Iguania ASC minibinder: what each edit does at the interface

The target is apoptosis-associated speck-like protein containing a CARD, isoform X1, from Iguania.

Target sequence: MAMARTVRDRLLEALDDLTEGELQRFKAKLRDFPVPEGYSHIPRGRLEKAGPVALADLLFQFYTEAKAPQMAAGVLEAIGCKPQAERLLLGATRNDACSKAPLPFMSASAVGNRMQATVPREQHFIDRHREALIQRTATVEGILDMLYGTILDDEQYQAISAKTTSQEKMRELYKLVPSWNRDCKDRLYKAIKMKNKFLIDDLEGQP

Starting binder, the first template: SNYMLEKLIEIVEKALKEGNFEEKKDEIIEMIRKIVRESDDSEENAFLYILFFFLEDGDEEGVKWALKELKKVLKRRQQ

In silico complex, binder last:
Amino acid sequence: MAMARTVRDRLLEALDDLTEGELQRFKAKLRDFPVPEGYSHIPRGRLEKAGPVALADLLFQFYTEAKAPQMAAGVLEAIGCKPQAERLLLGATRNDACSKAPLPFMSASAVGNRMQATVPREQHFIDRHREALIQRTATVEGILDMLYGTILDDEQYQAISAKTTSQEKMRELYKLVPSWNRDCKDRLYKAIKMKNKFLIDDLEGQP
Amino acid sequence: SNYMLEKLIEIVEKALKEGNFEEKKDEIIEMIRKIVRESDDSEENAFLYILFFFLEDGDEEGVKWALKELKKVLKRRQQ
């Protein structure tokens, strides 16, 4: 179940998405991966025995909520699991200051990345709030620029950009969204949030 | 490649010392993006992503650590 938005749940989802071989490489790389000052390496005996749940627990125990996702993403990147690393980090930057995050490059989506919503039971945030996002999203050109070259090809970018109003651009963009996997939807969410933080905060109902 | 990484480290260190990271943020992000796109070094890229997200989180300890690790990458390569 991917409903929980905790850092722990995101980390577990990333680790569960690894093949057995990838999990073994993750543990081996984590064993020797540099640690921040004031932190300790996880003991080898505990790493060797850990399944995904125990491994997530160890990461939080040794690196805390503040550094565990970054450490895990760095190890995932180092072993070539780029989709899992990017997905983990997209959720870690909630309510960040307005800045353009580095957009993900095209990653080999055939390696270890699973579309968990082939029979969706829960809608993604951008699907749940489709109408609000179409009507209220500002700076849509900036959002399109962030998606260009990764999610949007040149033809798609030009077709959307040719629309006159922000609402028309968003509506055109949303014609593509039903075909997107979760990673693409996460990237759109982040792009909208970077340009429309208050809108996203309002829709999330944060206290 | 080594030049861009050296320049990035210098700019981030200066921004930390002067406390003007927000003014340099867009420049720093663009440099990280360029290096990551052009580099085949998975360890360098790992620490560049780590650096980026610690910068976005405002985690000065994390930033300093990521810079230290990137300096080790430069030393390993030797010019």
């Amino acid at each position: 179940m991917a409903m929980a938005r905790t850092v722990r749940d995101r980390l577990l989802e990333a680790l569960d998405d690894l093949t057995e071989g990838e999990l073994q490489r993750f543990k081996a790389k984590l064993r020797d991966f540099p640690v921040p000052e004031g932190y300790s390496h996880i003991p080898r005996g505990r790493l060797e025995k850990a399944g995904p749940v125990a491994l997530a627990d160890l990461l939080f125990q040794f690196y805390t909520e503040a550094k565990a996702p970054q450490m895990a993403a760095g190890v995932l990147e180092a072993i070539g699991c780029k989709p899992q690393a990017e997905r983990l980090l997209l959720g870690a930057t909630r309510n960040d200051a307005c800045s353009k995050a580095p957009l993900p490059f095209m990653s080999a989506s055939a390696v270890g990345n699973r579309m968990q919503a082939t029979v969706p039971r829960e809608q993604h945030f951008i699907d749940r709030h489709r109408e609000a996002l179409i009507q209220r999203t500002a700076t849509v050109e900036g959002i399109l620029d962030m998606l260009y070259g990764t999610i949007l090809d040149d033809e798609q970018y030009q077709a959307i950009s040719a629309k006159t109003t922000s609402q028309e651009k968003m509506r055109e963009l949303y014609k593509l969204v039903p075909s997107w996997n979760r990673d693409c939807k996460d990237r759109l969410y982040k792009a909208i949030k970077m340009k429309n933080k208050f809108l996203i905060d309002d829709l999330e109902g944060q206290p | 490649s080594n030049y861009m990484l050296e320049k990035l480290i210098e700019i981030v260190e200066k921004a930390l010392k002067e406390g003007n990271f927000e003014e340099k943020k867009d420049e720093i992000i663009e440099m990280i993006r360029k290096i990551v796109r052009e580099s085949d070094d998975s360890e360098e890229n790992a620490f560049l992503y780590i650096l980026f997200f610690f910068l976005e989180d405002g985690d000065e300890e994390g930033v300093k650590w990521a810079l230290k690790e990137l300096k080790k990458v430069l030393k390993r390569r030797q010019q």

Every structure, contact and ranking below is a computed prediction; none of it has been measured in an experiment.

1. The first candidate carries three edits on the binder's helix 3: S42→W, F53→D and E56→K. In the template, S42 sits against the target's A78, F53 covers L89 and T93, and E56 only grazes T93 and K100. The candidate ranks worse, so the template stays. The model gives no reliable placement for the new side chains, so their contacts can't be read. A likely factor is D53, which puts a negative charge where an aromatic ring had covered L89, but the three edits aren't separated.

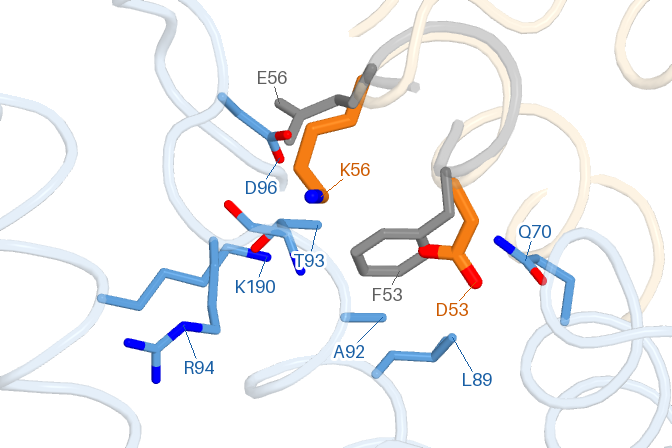
Close-up of E56→K and F53→D near target residues Q70, L89 and T93, with the old side chains gray, the new ones orange and the target blue. Each close-up shows one of several predicted models, with close polar atoms joined by dashes; the text goes by what most predictions agree on, which may be fewer bonds.

2. Next comes a single edit, E30→R, on the binder's helix 2. E30 has no lasting contact with the target. The swap reverses the charge, yet the candidate ranks about level with the template, which is kept. R30 finds no lasting partner either, and although the modelled pose moves a little, a side chain that touches nothing before or after probably has little to contribute.

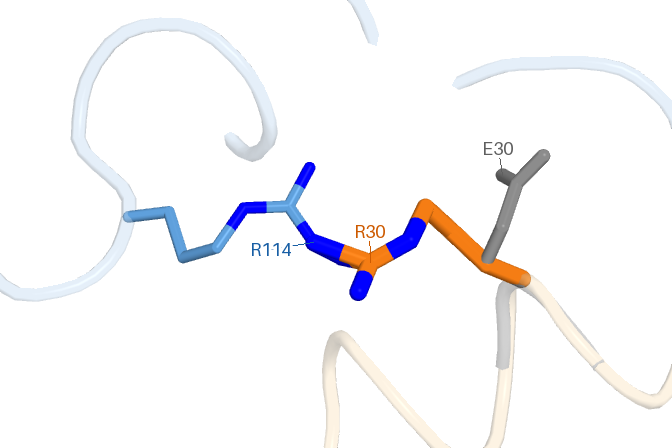
Close-up of E30→R, with target residue R114 drawn.

3. This candidate combines F47→R, Y49→K and F53→Y, all on helix 3. In the template, F47 lies on the target's F33 and P34, Y49 rests against E77, and F53 again covers L89 and T93. It ranks worse and is dropped. The new side chains have no trustworthy pose. R47 would set a charge against the nonpolar F33 and P34, which may be part of the cost, though the bundle can't say how much.

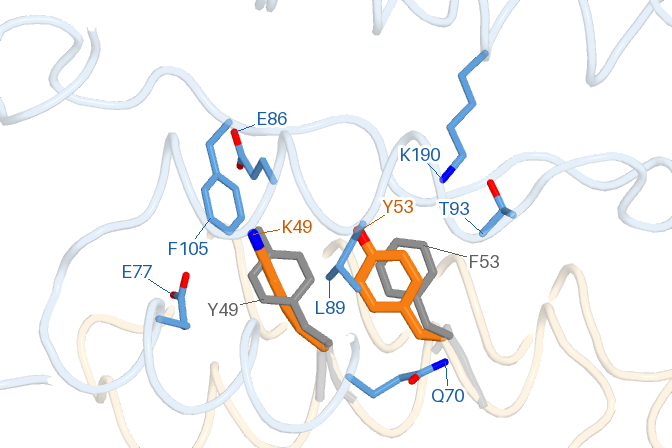
Close-up of F53→Y and Y49→K, with target residues Q70, E77, L89 and T93 among those drawn.

4. The edits here are K25→R on helix 2, E56→N on helix 3 and W65→F on helix 4. K25 touches nothing on the target, and E56 only grazes it. W65 covers P34, V35, P36 and M71 and also hydrogen-bonds to the backbone of V35. The candidate ranks better and becomes the template with all three edits. F65 keeps the same four neighbors but loses the hydrogen bond, N56 skims L103, and S42 gains a hydrogen bond to the backbone of A78. That new bond may help, but the contacts don't settle which edit matters.

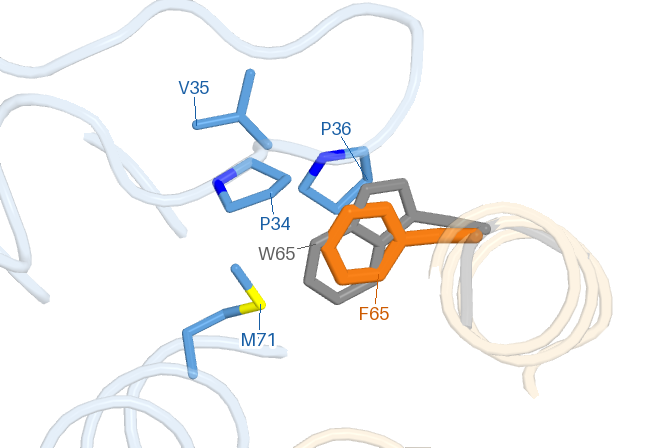
Close-up of W65→F against target residues P34, V35, P36 and M71.

5. Two edits on helix 4 follow: F65→M and E69→R. F65 covers P34, V35, P36 and M71, while E69 sits against P34. The candidate ranks far worse, and the template stands. Neither new side chain is placed with confidence. Methionine gives up the aromatic ring that faced the prolines, a plausible loss, but R69 changes a charge at the same time and could share the blame.

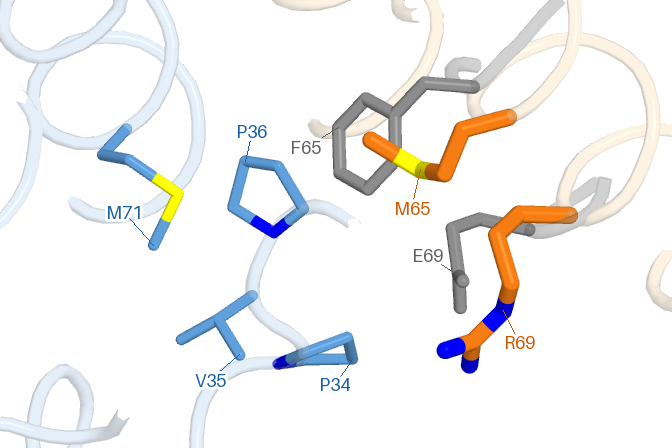
Close-up of F65→M and E69→R near target residues P34, V35, P36 and M71.

6. A related candidate pairs F65→L and E69→R with L16→M on helix 1. L16 has no lasting target contact; F65 and E69 hold the places just described. Predicted affinity falls sharply, and the edits are discarded. The pose is again unreliable. Leucine, like methionine, is nonpolar but has no ring, which fits the idea that position 65 needs an aromatic. E69→R is present both times, however, so the idea remains unproven.

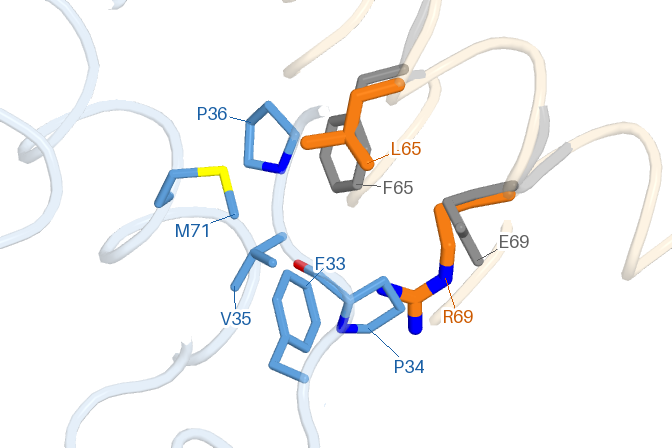
Close-up of F65→L and E69→R, with target residues F33, P34, V35, P36 and M71 drawn.

7. Helix 3 now takes two methionines, I50→M and F53→M. I50 touches the target's F33 and G74, and F53 covers L89. The candidate ranks far better and becomes the template. M50 keeps its neighbors and adds Q70 and M71; M53 keeps L89 and adds P69, Q70 and A73. Y49 also gains a hydrogen bond to E86, while F65 loses touch with M71. Long, flexible, nonpolar side chains probably suit this mostly nonpolar surface, though the two edits are tested only together.

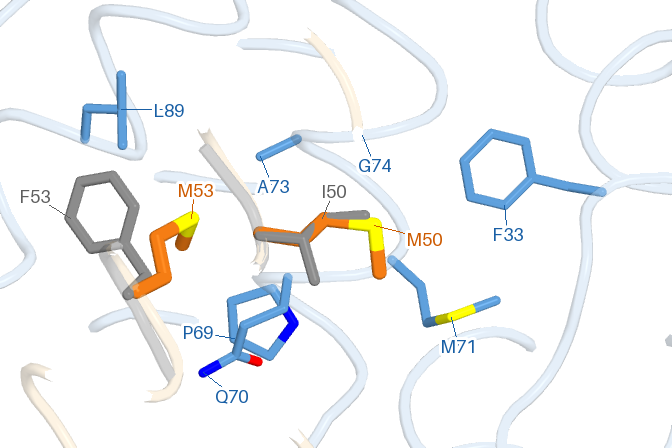
Close-up of F53→M and I50→M among target residues F33, P69, Q70, M71, A73, G74 and L89.

8. Three regions change here: R33→I on helix 2, S42→H on helix 3 and E61→S on helix 4. R33 brushes F105 and M106. S42 touches A78 and hydrogen-bonds to its backbone. E61 forms a salt bridge with K67. The candidate ranks better, and all three edits go into the template. I33 has no lasting contact yet, H42 stays on A78 and hydrogen-bonds to E77, and S61 swaps the salt bridge for a hydrogen bond to K67. The polar link from H42 to acidic E77 is a reasonable contributor, not a proven one.

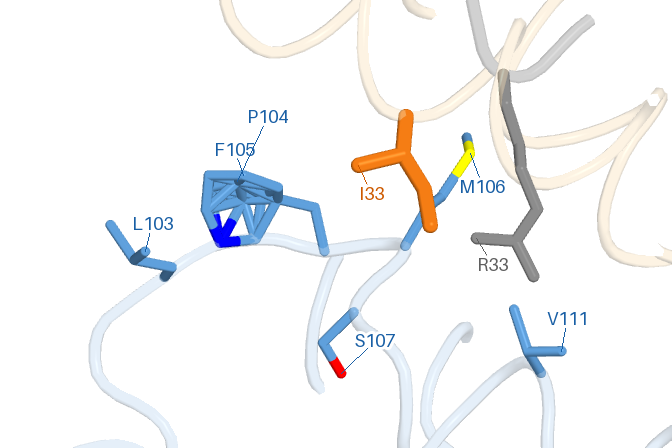
Close-up of R33→I, with target residues L103, F105, M106 and V111 among those drawn.

9. This candidate trims helix 3 with M53→A and F54→G. M53 covers P69, Q70, A73 and L89; F54 lies on K67 and Q70. It ranks far worse and is set aside. A53 keeps only Q70 and L89, and G54 merely skims Q70. M50 also loses G74 and D57 loses its hydrogen bond to Q70, while A46 picks up F33. Two smaller side chains leave less surface buried, a likely reason for the drop.

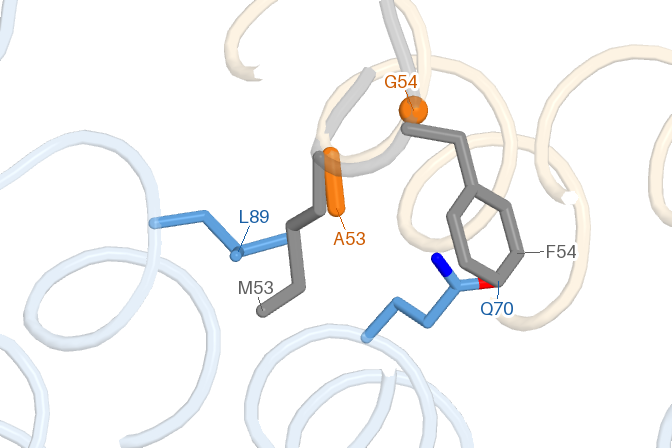
Close-up of M53→A and F54→G beside target residues Q70 and L89.

10. A lone edit returns to helix 2: K34→N. K34 makes no lasting contact with the target. The result is about even with the template, which stays. N34 is equally idle, and the pose shifts only in the background. Removing a positive charge here seems to matter little, presumably because nothing on the target is using it.

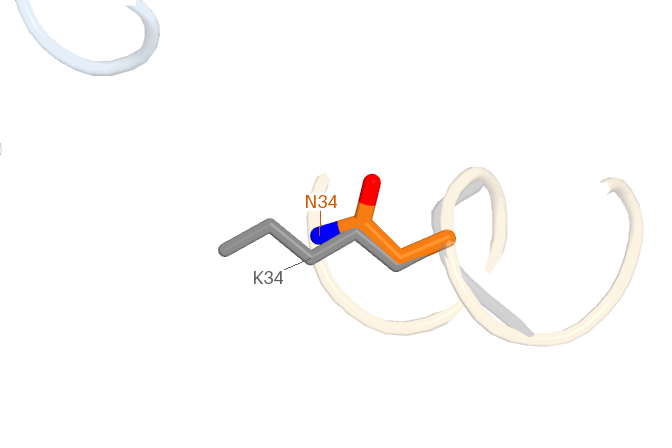
Close-up of K34→N, with no target residue near enough to be drawn.

11. Helix 3 is edited three times: L48→M, Y49→H and F54→H. L48 has no lasting target contact. Y49 sits among E77, A85, E86 and L89, and F54 lies on K67 and Q70. The candidate ranks far worse, so none of this is kept. The new side chains can't be placed reliably. Histidine is smaller and more polar than phenylalanine and may cover less at 54, but the edits are not separated.

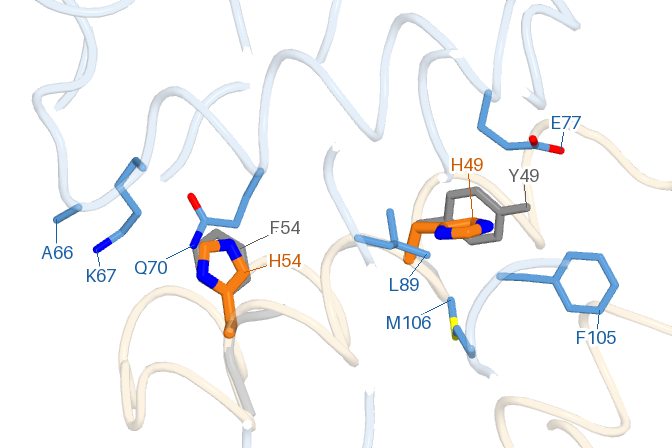
Close-up of Y49→H and F54→H, with target residues K67, Q70, E77 and L89 among those drawn.

12. The only edit is E44→L, on helix 3. E44 has no lasting contact with the target. The candidate ranks better and becomes the template. L44 doesn't touch the target either; instead the pose shifts and I33 now reaches M115. Since the edit stands alone, the gain belongs to it, but its direct contacts don't explain why.

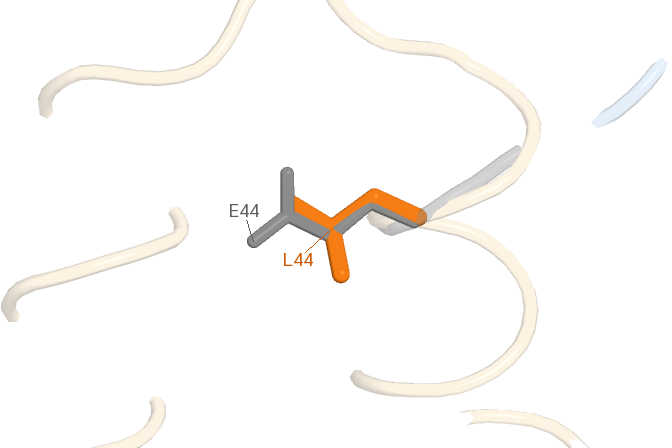
Close-up of E44→L, with no target residue near enough to be drawn.

13. Here D59→Q, in the loop before helix 4, joins F65→W. D59 forms a salt bridge with K67, and F65 covers P34, V35 and P36. Predicted affinity falls a long way, and the template holds. Q59 touches A66 and hydrogen-bonds to its backbone and to K67, while W65 keeps its three neighbors and adds a hydrogen bond to the backbone of V35. Losing the negative charge opposite K67 may hurt, but this pair alone can't show it.

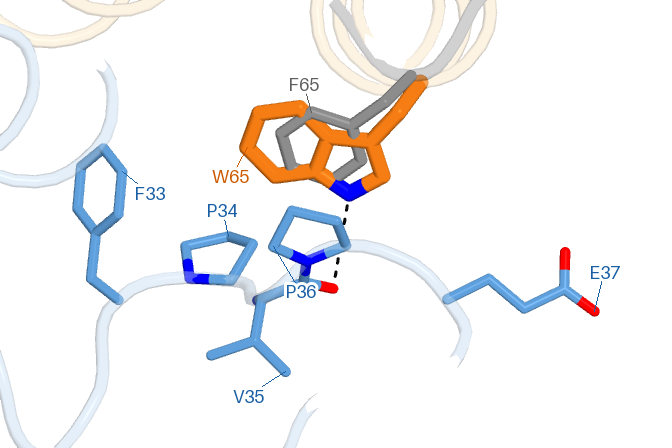
Close-up of F65→W, tested alongside D59→Q, with target residues F33, P34, V35, P36 and E37 drawn.

14. F65→W is now tried by itself, from the same template, where F65 covers P34, V35 and P36. It ranks worse, though by less than the previous pair, and is not kept. W65 holds the same neighbors and again hydrogen-bonds to the backbone of V35, so the listed contacts don't explain the loss. The comparison suggests that D59→Q adds a penalty of its own.

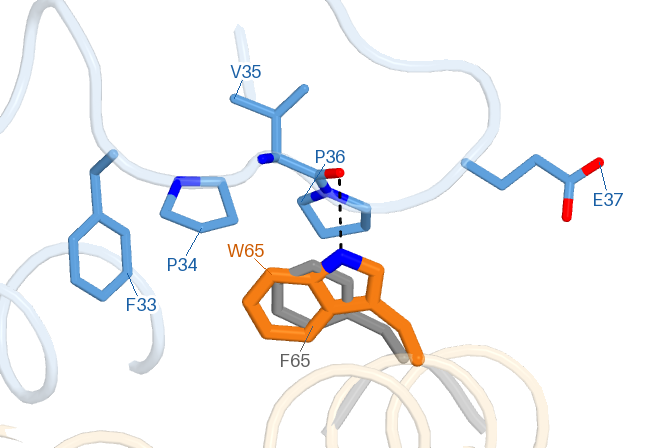
Close-up of F65→W as a single edit, with target residues F33, P34, V35, P36 and E37 drawn.

15. Three helices change at once: I33→V, A46→V and E69→L. I33 touches G112, M115 and Q116; A46 fits against G74, E77 and A78; E69 sits on P34. The candidate ranks far worse and is rejected. V33 keeps only M115. V46 keeps E77 and meets M106, and L69 adds F33 to P34. Meanwhile H42 loses A78, and F47 loses both F33 and P34. The shorter V33 and bulkier V46 may both disturb the fit, but no one edit can be singled out.

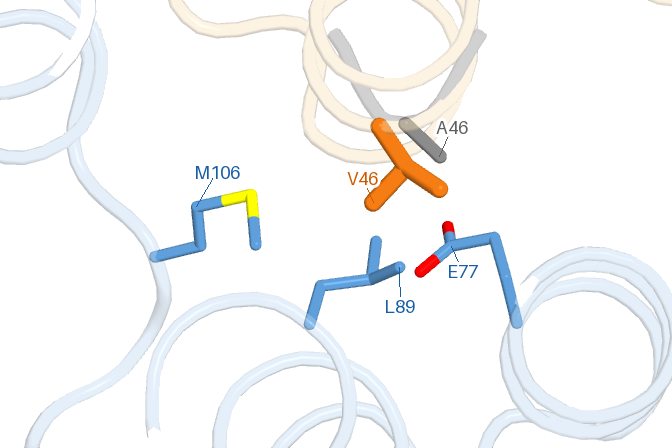
Close-up of A46→V near target residues E77, L89 and M106.

16. The last candidate carries Y49→F, M53→L and F54→Y on helix 3. Y49 touches E77, A85, L89 and V111; M53 covers P69, Q70, A73, L88 and L89; F54 lies on K67 and Q70. It ranks far worse, leaving the template unchanged. F49 keeps L89 and meets F105, L53 keeps only Q70 and L89, and Y54 holds both old neighbors. H42 also loses its hydrogen bond to E77, and F52 loses L89. The shorter L53 reaching less of the surface is one plausible cause.

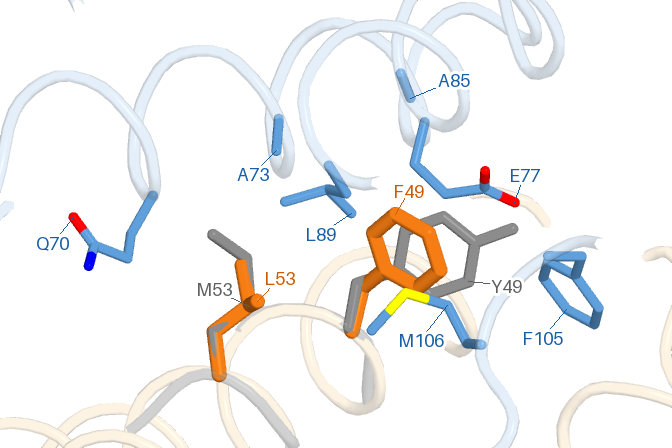
Close-up of Y49→F and M53→L, with target residues Q70, A73, E77, A85 and L89 among those drawn.

The overall best is therefore the template set by E44→L, which ranks far better than the starting binder. It carries K25→R, R33→I, S42→H, E44→L, I50→M, F53→M, E56→N, E61→S and W65→F.

Final binder: SNYMLEKLIEIVEKALKEGNFEEKRDEIIEMIIKIVRESDDHELNAFLYMLFMFLNDGDESGVKFALKELKKVLKRRQQ

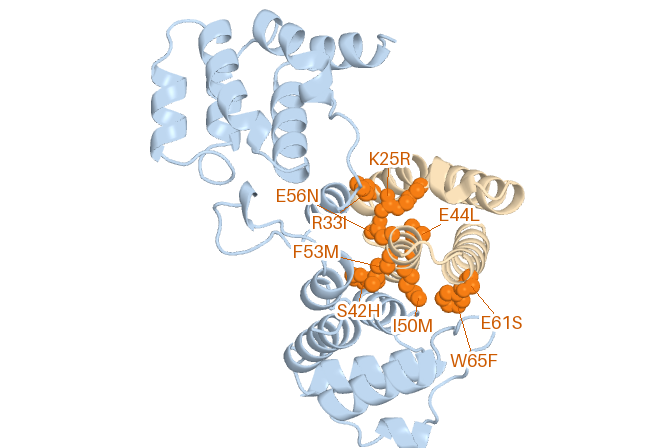
The whole final complex, target pale blue and binder pale orange, with the side chains that differ from the start shown as orange spheres.

What does this target want from a binder? The predictions favor a helix 3 with a broad nonpolar face. Methionines at 50 and 53 cover F33, the P69 to G74 stretch and L89; at 53, every other residue tried sits in a lower-ranked candidate, always alongside other edits. F47, Y49 and F54 are best left alone, since every bundle that changes them loses, and A46 probably benefits from staying small. At the edge of that face, H42 offers a polar partner for E77.

On helix 4, phenylalanine at 65 is favored against P34, V35 and P36. Tryptophan ranks worse there even alone, while methionine and leucine fail only in company with E69→R. Keeping E69 looks prudent, as both replacements appear in losing bundles. The loop's D59 should stay acidic to face K67. On helix 2, isoleucine at 33 reaches G112, M115 and Q116, whereas positions 30 and 34 look tolerant. Leucine at 44 helps without touching the target, a reminder that contacts don't explain every gain. Above all, the predictions advise against putting charge into the nonpolar face or shrinking the side chains that fill it.